Researcher: The target is a DUF3427 domain-containing protein from Arthrobacter, possibly just one domain of it: MCAETATDAFFVTLEKDEKERAASIMYKDYAMSPEVFHWESQNATSPESVTGQRYINHKSLGSKVLLFTRRRQRDENGMTMPYTCLGQLDYVSHSGSKPVGIVWKLHRAMPADVYVEASAVAQ

The starting nanobody is: QVQLVESGGGLVQSGDSLRLSCTASGRTGGILRMGWYRQAPGKRRELVADILGNGRTTYADSVKGRFTISRDNTKDTVYLQMNSLKPEDTAVYYCNALDSRDIKDYWGKGTQVTVSS

This is the structural model for those sequences.
């Protein structure tokens, strides 16, 4: 296993679909500030799991974490929307388990239009 | 710097309720997450509950259904309603807040909750 090339990539679709909005399900993946993003792990991940420890300790392990976002899954023509790379994340803190919620700091602040969309989903 | 002041702790009987509150001061706005942790003698500090600015909550399994966290963002205040208290809930309860400006967690001094059987 090569630690220099270890990278985790998170792909996030920001907007809830109609069913989720109707159920008033709170957004789990959203921008908390232009530099801070909240993200939830897969349901099986705990802080103590191999995967959870990889996220929490990524800096000491020499691995990188990248964030990719898109506004929604499909455009107005029904075509799958592409993701935008927002760059590298650094672990800040976590809470909970299965899934674990992680607060990430972006190396570079989100562009203003992306931030507006990523924070608006948290209303 | 953010300062956190807890209130509401005390000595109660098993089955009783308590309500903790905590207010953040020193900075206005920009508190990303507020929450409650607890530490019993000889044990590690553990999350009890937290709440994000958008209202999303996380609870420890041991308190689900008994405790409710809530937050007043206009006053930067977090509350913990603790119902059906058990002796195992006995601990010092600490308020926690994550500040957006320096991206640091701040902690209160703690308030003792003691539940007698």

Where does it sit?

Modeller: Against target strands and a nearby loop. Numbering is sequential along each chain, rather than by an antibody scheme. The binder's L32, L52, L98 and I103 cover a largely nonpolar surface, while its R33 and D50 hydrogen-bond to target serines. Structures and binding effects alike are predictions from modelled interfaces, not measurements.

Researcher: What happens with L to I at position 52 and L to T at position 98?

Modeller: The modelled interface deteriorates sharply. Binder L52, in CDR2, rests against target Y30 and H38, and binder L98, in CDR3, against target V103. The variant has no reliable placement. Both replacements branch closer to the backbone, which may spoil the fit.

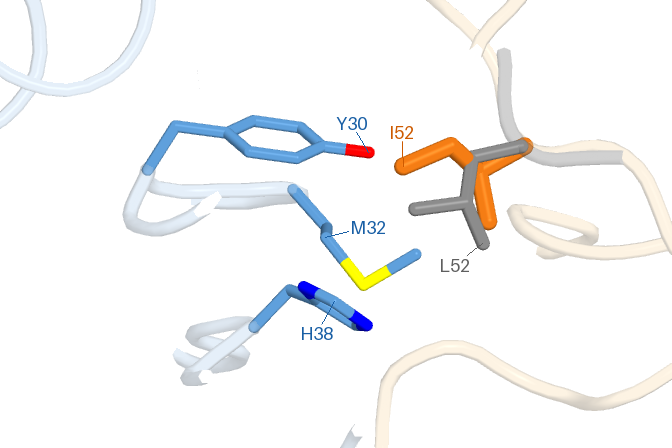
L to I at binder position 52, overlaid on the earlier pose near target Y30, M32 and H38, with the old side chain gray, the new orange and target residues blue. Here and below, any dashes link polar atoms that lie close in one sampled model; the description keeps to bonds found in a majority of the models.

Researcher: And R to E at position 33 with T to K at position 58?

Modeller: That scores far below the running best, still the starting design. Binder R33, in CDR1, hydrogen-bonds to target S93, while binder T58, in CDR2, only grazes target S95 and G96. No dependable pose emerges. Glutamate cannot donate a hydrogen bond as arginine does, which could matter.

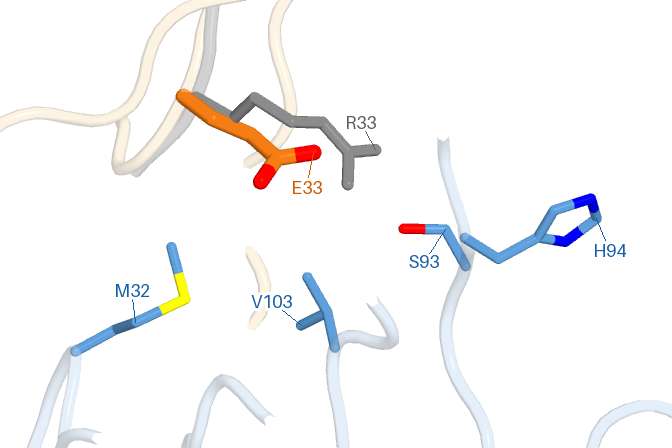
R to E at binder position 33, overlaid on the earlier pose near target S93, H94 and V103.

Researcher: How about L to A at position 52 and L to I at position 98?

Modeller: It is much less likely to bind, by the model, and its position is uncertain. Alanine probably cannot fill the space leucine occupies against target Y30 and H38, though isoleucine could also fit poorly against target V103.

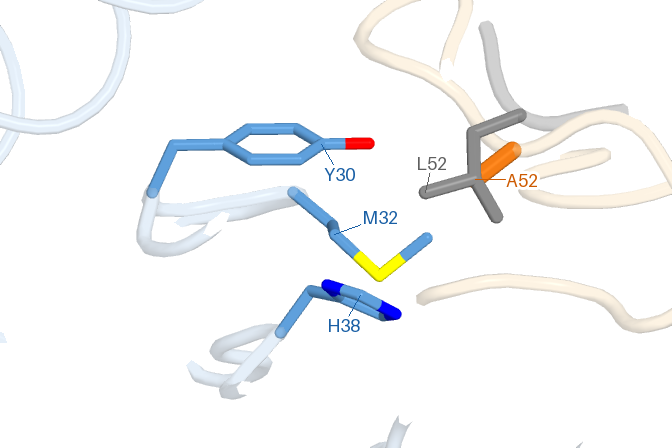
L to A at binder position 52, overlaid on the earlier pose near target Y30, M32 and H38.

Researcher: Take L to A at position 32 and L to F at position 52.

Modeller: Predicted affinity is far lower. Binder L32, in CDR1, lies against target M32 and V36, and the variant finds no convincing arrangement. Alanine removes hydrophobic surface there, while phenylalanine may crowd target Y30 and H38. Either could be responsible.

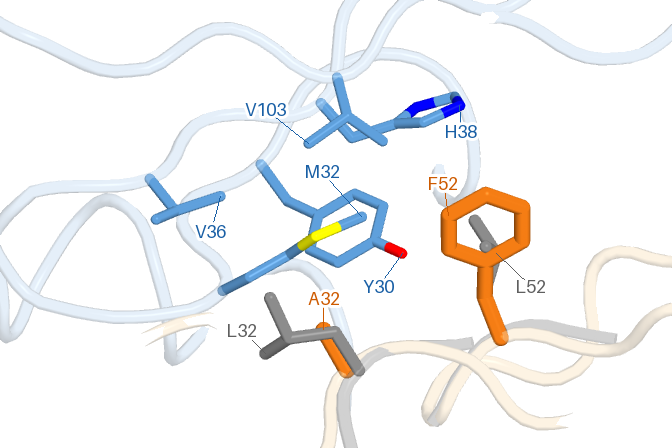
L to A at binder position 32 and L to F at 52, with target Y30, M32, V36 and H38.

Researcher: What about R to K at position 33 and L to F at position 98?

Modeller: The pair comes out far behind in the prediction, without a trustworthy pose. Lysine keeps the charge but lacks arginine's reach and broad hydrogen-bonding group for target S93. A rigid ring may also suit target V103 less well than leucine does.

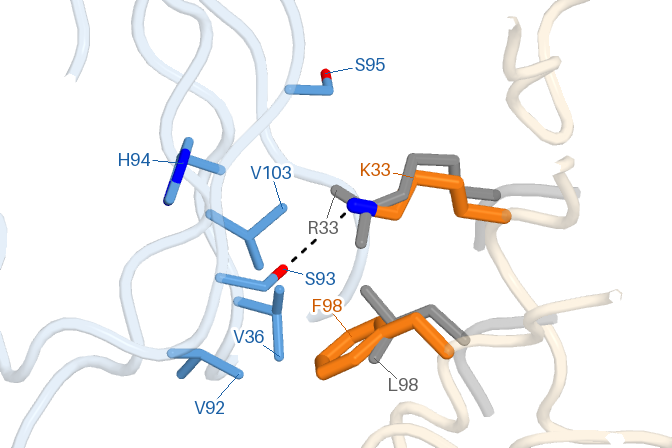
R to K at binder position 33 and L to F at 98, with target V36, S93 and V103.

Researcher: Suppose we take T to I at position 58 and I to M at position 103.

Modeller: That scores well below the running best. Binder I103, in CDR3, nestles against target V36, V92 and K105, whose long stem is nonpolar. The variant cannot be placed with confidence. Flexible methionine may fill that patch less snugly, and position 58 loses a hydroxyl at the interface's edge.

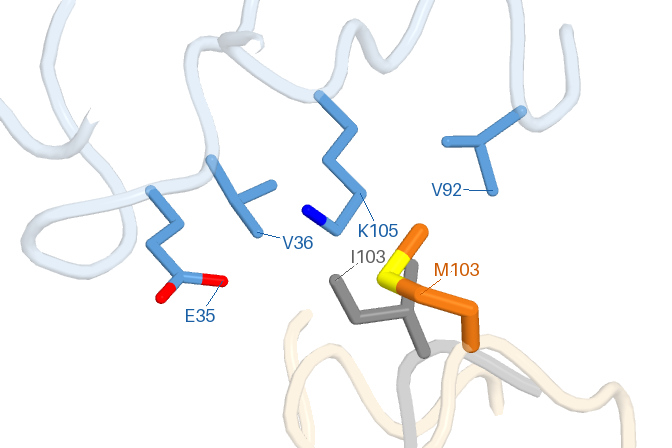
I to M at binder position 103, overlaid on the earlier pose near target V36, V92 and K105.

Researcher: What do R to W at position 56 and R to I at position 101 do?

Modeller: The modelled interface improves, and both changes enter the running best. Binder R56, in CDR2, lies against target M26 and K28, hydrogen-bonds to the M26 backbone and forms a salt bridge with target E40. Tryptophan gives up the polar bonds and leans on K28. Removing positive charge beside that lysine may help. Position 101, in CDR3, has no lasting contact either way, but its contribution cannot be separated out.

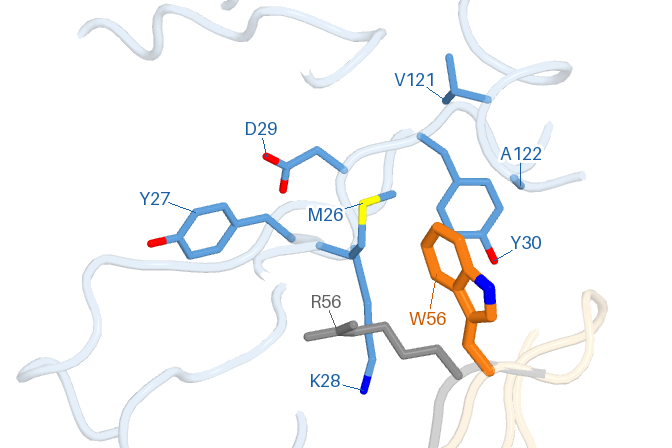
R to W at binder position 56, with target M26, K28 and Y30.

Researcher: From there, N to S at position 54 and T to I at position 58?

Modeller: Predicted affinity is much lower. In the running best, binder N54, in CDR2, sits against target Y30 and A122, and binder T58 brushes target K28. The variant's pose is unresolved. Serine may be too short to preserve the packing, though isoleucine at 58 is again a suspect.

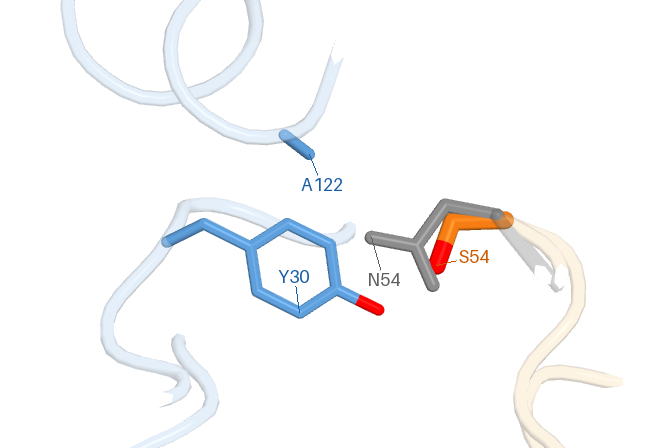
N to S at binder position 54, overlaid on the earlier pose near target Y30 and A122.

Researcher: And W to Y at position 56 with D to L at position 105?

Modeller: By the model, this is far less likely to bind. Binder W56 rests on target K28, and binder D105, in CDR3, hydrogen-bonds to target S93. No credible pose replaces that arrangement. Tyrosine remains aromatic, whereas leucine cannot accept the serine's hydrogen bond, so position 105 seems the likelier cause.

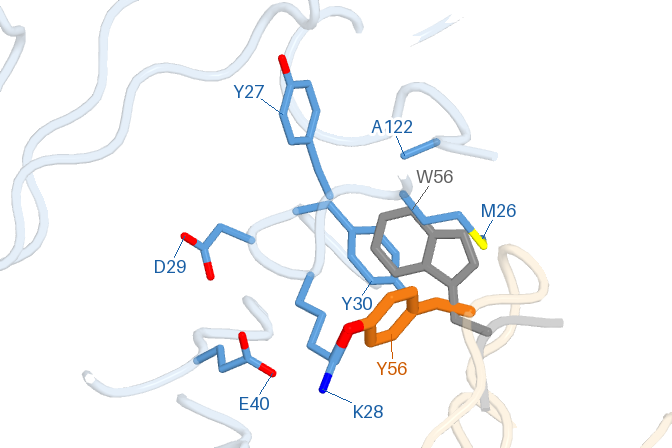
W to Y at binder position 56, with target M26, K28 and Y30.

Researcher: How do D to Y at position 50 and I to W at position 103 fare?

Modeller: They come out a long way behind in the prediction, with no settled placement. Binder D50, in CDR2, hydrogen-bonds to target S95, and binder I103 fits against target V36, V92 and K105. Large rings at either spot could hold the surfaces apart.

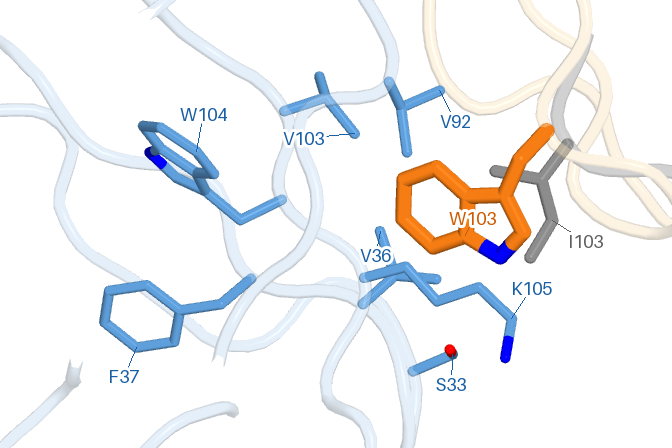
I to W at binder position 103, overlaid on the earlier pose near target V36, V92 and K105.

Researcher: Consider N to Q at position 54 and I to R at position 103.

Modeller: The modelled interface deteriorates badly, leaving the pose in doubt. Glutamine lengthens the side chain that meets target Y30 and A122. Arginine would bring positive charge against target V36 and V92 and beside K105, plausibly a poor match on both grounds.

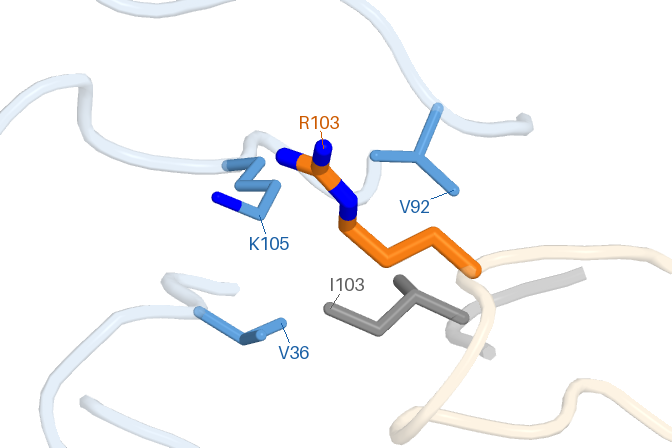
I to R at binder position 103, overlaid on the earlier pose near target V36, V92 and K105.

Researcher: What about T to K at position 57 and I to L at position 103?

Modeller: This scores above the running best and replaces it. Leucine keeps isoleucine's contacts with target V36, V92 and K105. In CDR2, binder T57 skims target K28, while the lysine has no steady partner. Elsewhere, binder framework Y37 gains a hydrogen bond to target S95, framework L47 meets target G96, and binder L98 reaches target S93. The nanobody may seat more closely, though neither change can take sole credit.

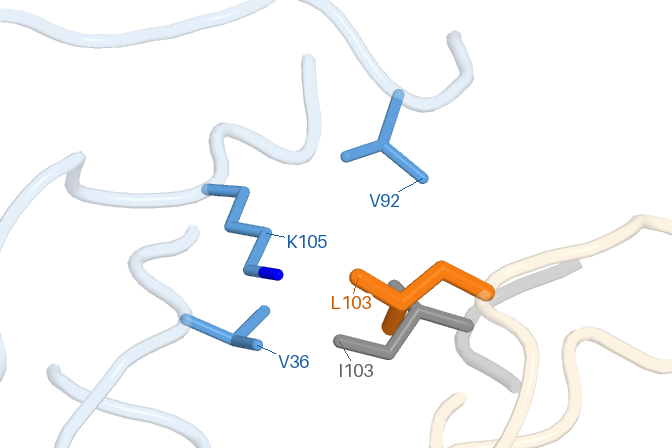
I to L at binder position 103, with target V36, V92 and K105.

Researcher: And G to S at position 53 with W to V at position 56?

Modeller: Predicted affinity is higher, so both are carried forward. Binder G53, in CDR2, hardly reaches target Y30, but serine hydrogen-bonds to it, including through the backbone. Binder W56 by now lies against target M26 and K28, and valine keeps just K28. The new bonds may explain the gain, and a large ring at 56 appears unnecessary.

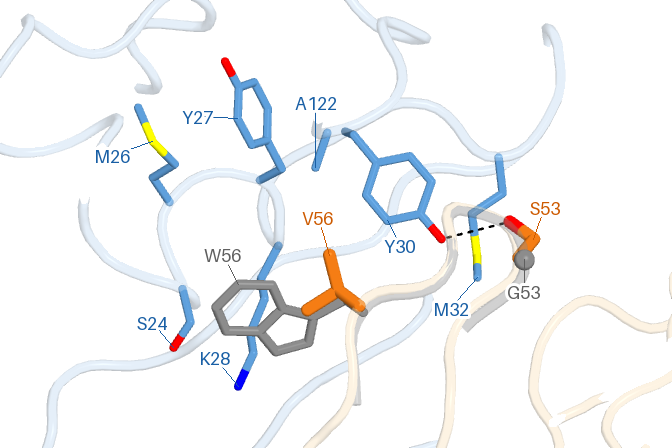
G to S at binder position 53 and W to V at 56, with target M26, K28 and Y30.

Researcher: What comes of T to I at position 58 and D to P at position 105?

Modeller: The variant scores far below the running best. Binder T58 now hydrogen-bonds to target K28, and binder D105 to target S93. Neither replacement side chain can do that. The nanobody adopts a different pose, with isoleucine against target Y115 and proline against target M32, suggesting the lost bonds help orient it.

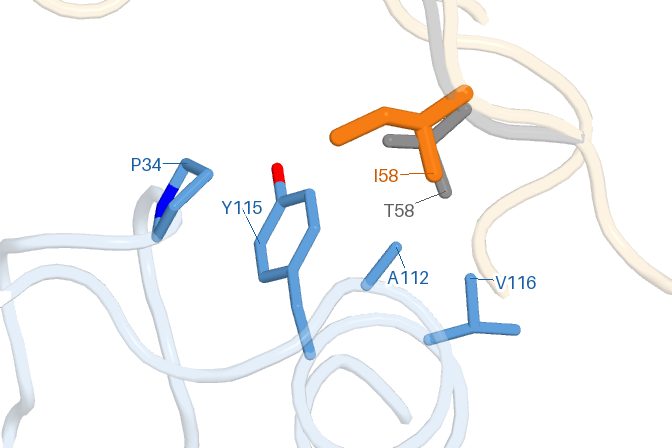
T to I at binder position 58, with the old binder overlaid on the new pose near target P34, Y115 and V116.

Researcher: How about L to I at position 32 and S to K at position 53?

Modeller: That is much less likely to bind, by the model. Isoleucine keeps leucine's contact with target M32 and adds target V103, but lysine loses serine's bonds to target Y30. Framework contacts go too: binder Y37 with target S95, binder L47 with target G96, and a salt bridge from binder R44 to target E48. Lysine may be too long for the spot beside Y30.

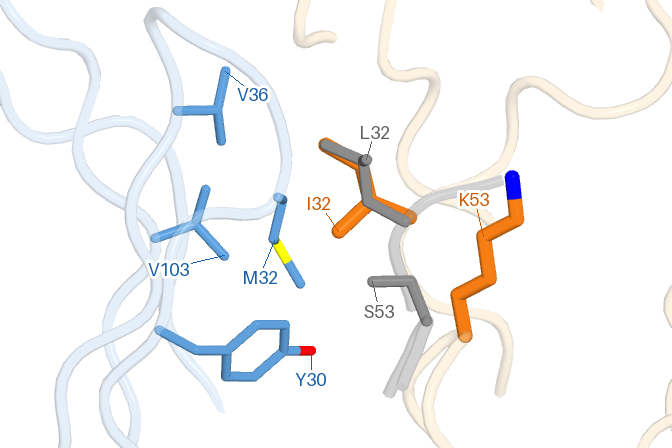
L to I at binder position 32 and S to K at 53, with target Y30, M32 and V103.

Researcher: And L to M at position 32 with D to L at position 50?

Modeller: The modelled interface deteriorates greatly. The pose shifts, and the methionine meets target V36 rather than target M32. Leucine at 50 loses aspartate's bond to target S95 and merely grazes target S119. Binder Y37, R44 and T58 also lose their polar links to target S95, E48 and K28, respectively. Removing a polar anchor could explain the slip.

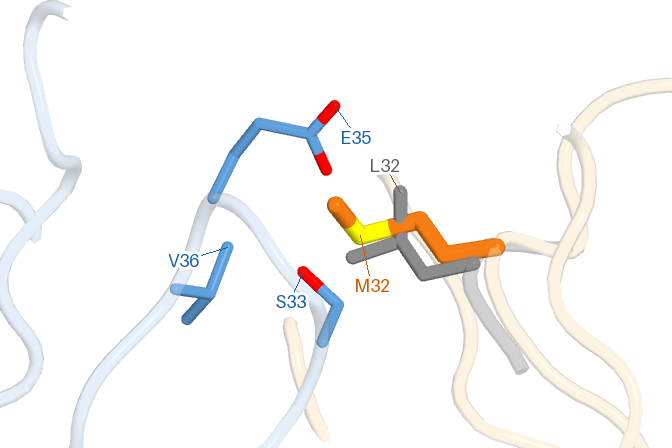
L to M at binder position 32, with the old binder overlaid on the new pose near target S33, E35 and V36.

Researcher: Which design is best overall?

Modeller: The one carrying S53, V56, K57, I101 and L103. It scores far above the start, with a confidently predicted interface: QVQLVESGGGLVQSGDSLRLSCTASGRTGGILRMGWYRQAPGKRRELVADILSNGVKTYADSVKGRFTISRDNTKDTVYLQMNSLKPEDTAVYYCNALDSIDLKDYWGKGTQVTVSS

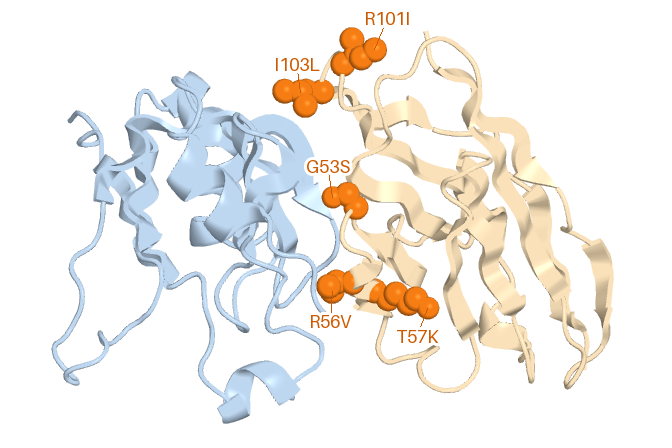
The final complex, target pale blue and binder pale orange, with side chains that differ from the start as orange spheres.

Researcher: What does this target want from a binder?

Modeller: The predictions favor medium-sized aliphatic side chains on its nonpolar patches: binder L32 on target M32, L52 on target Y30 and H38, L98 on target V103, and leucine or isoleucine at 103 on target V36, V92 and K105. Binder position 56 accepts valine or tryptophan against target K28.

They also favor well-placed polar partners: binder R33 and D105 for target S93, binder D50 and Y37 for target S95, binder S53 and N54 around target Y30, and binder T58 for target K28. The framework's R44 and L47 extend the interface to target E48 and G96.

Every step pairs changes, so individual blame is tentative. Still, the predictions argue against replacing those polar partners with hydrophobic residues, reshaping the leucines at 32, 52 and 98, or putting a bulky ring or positive charge at 103.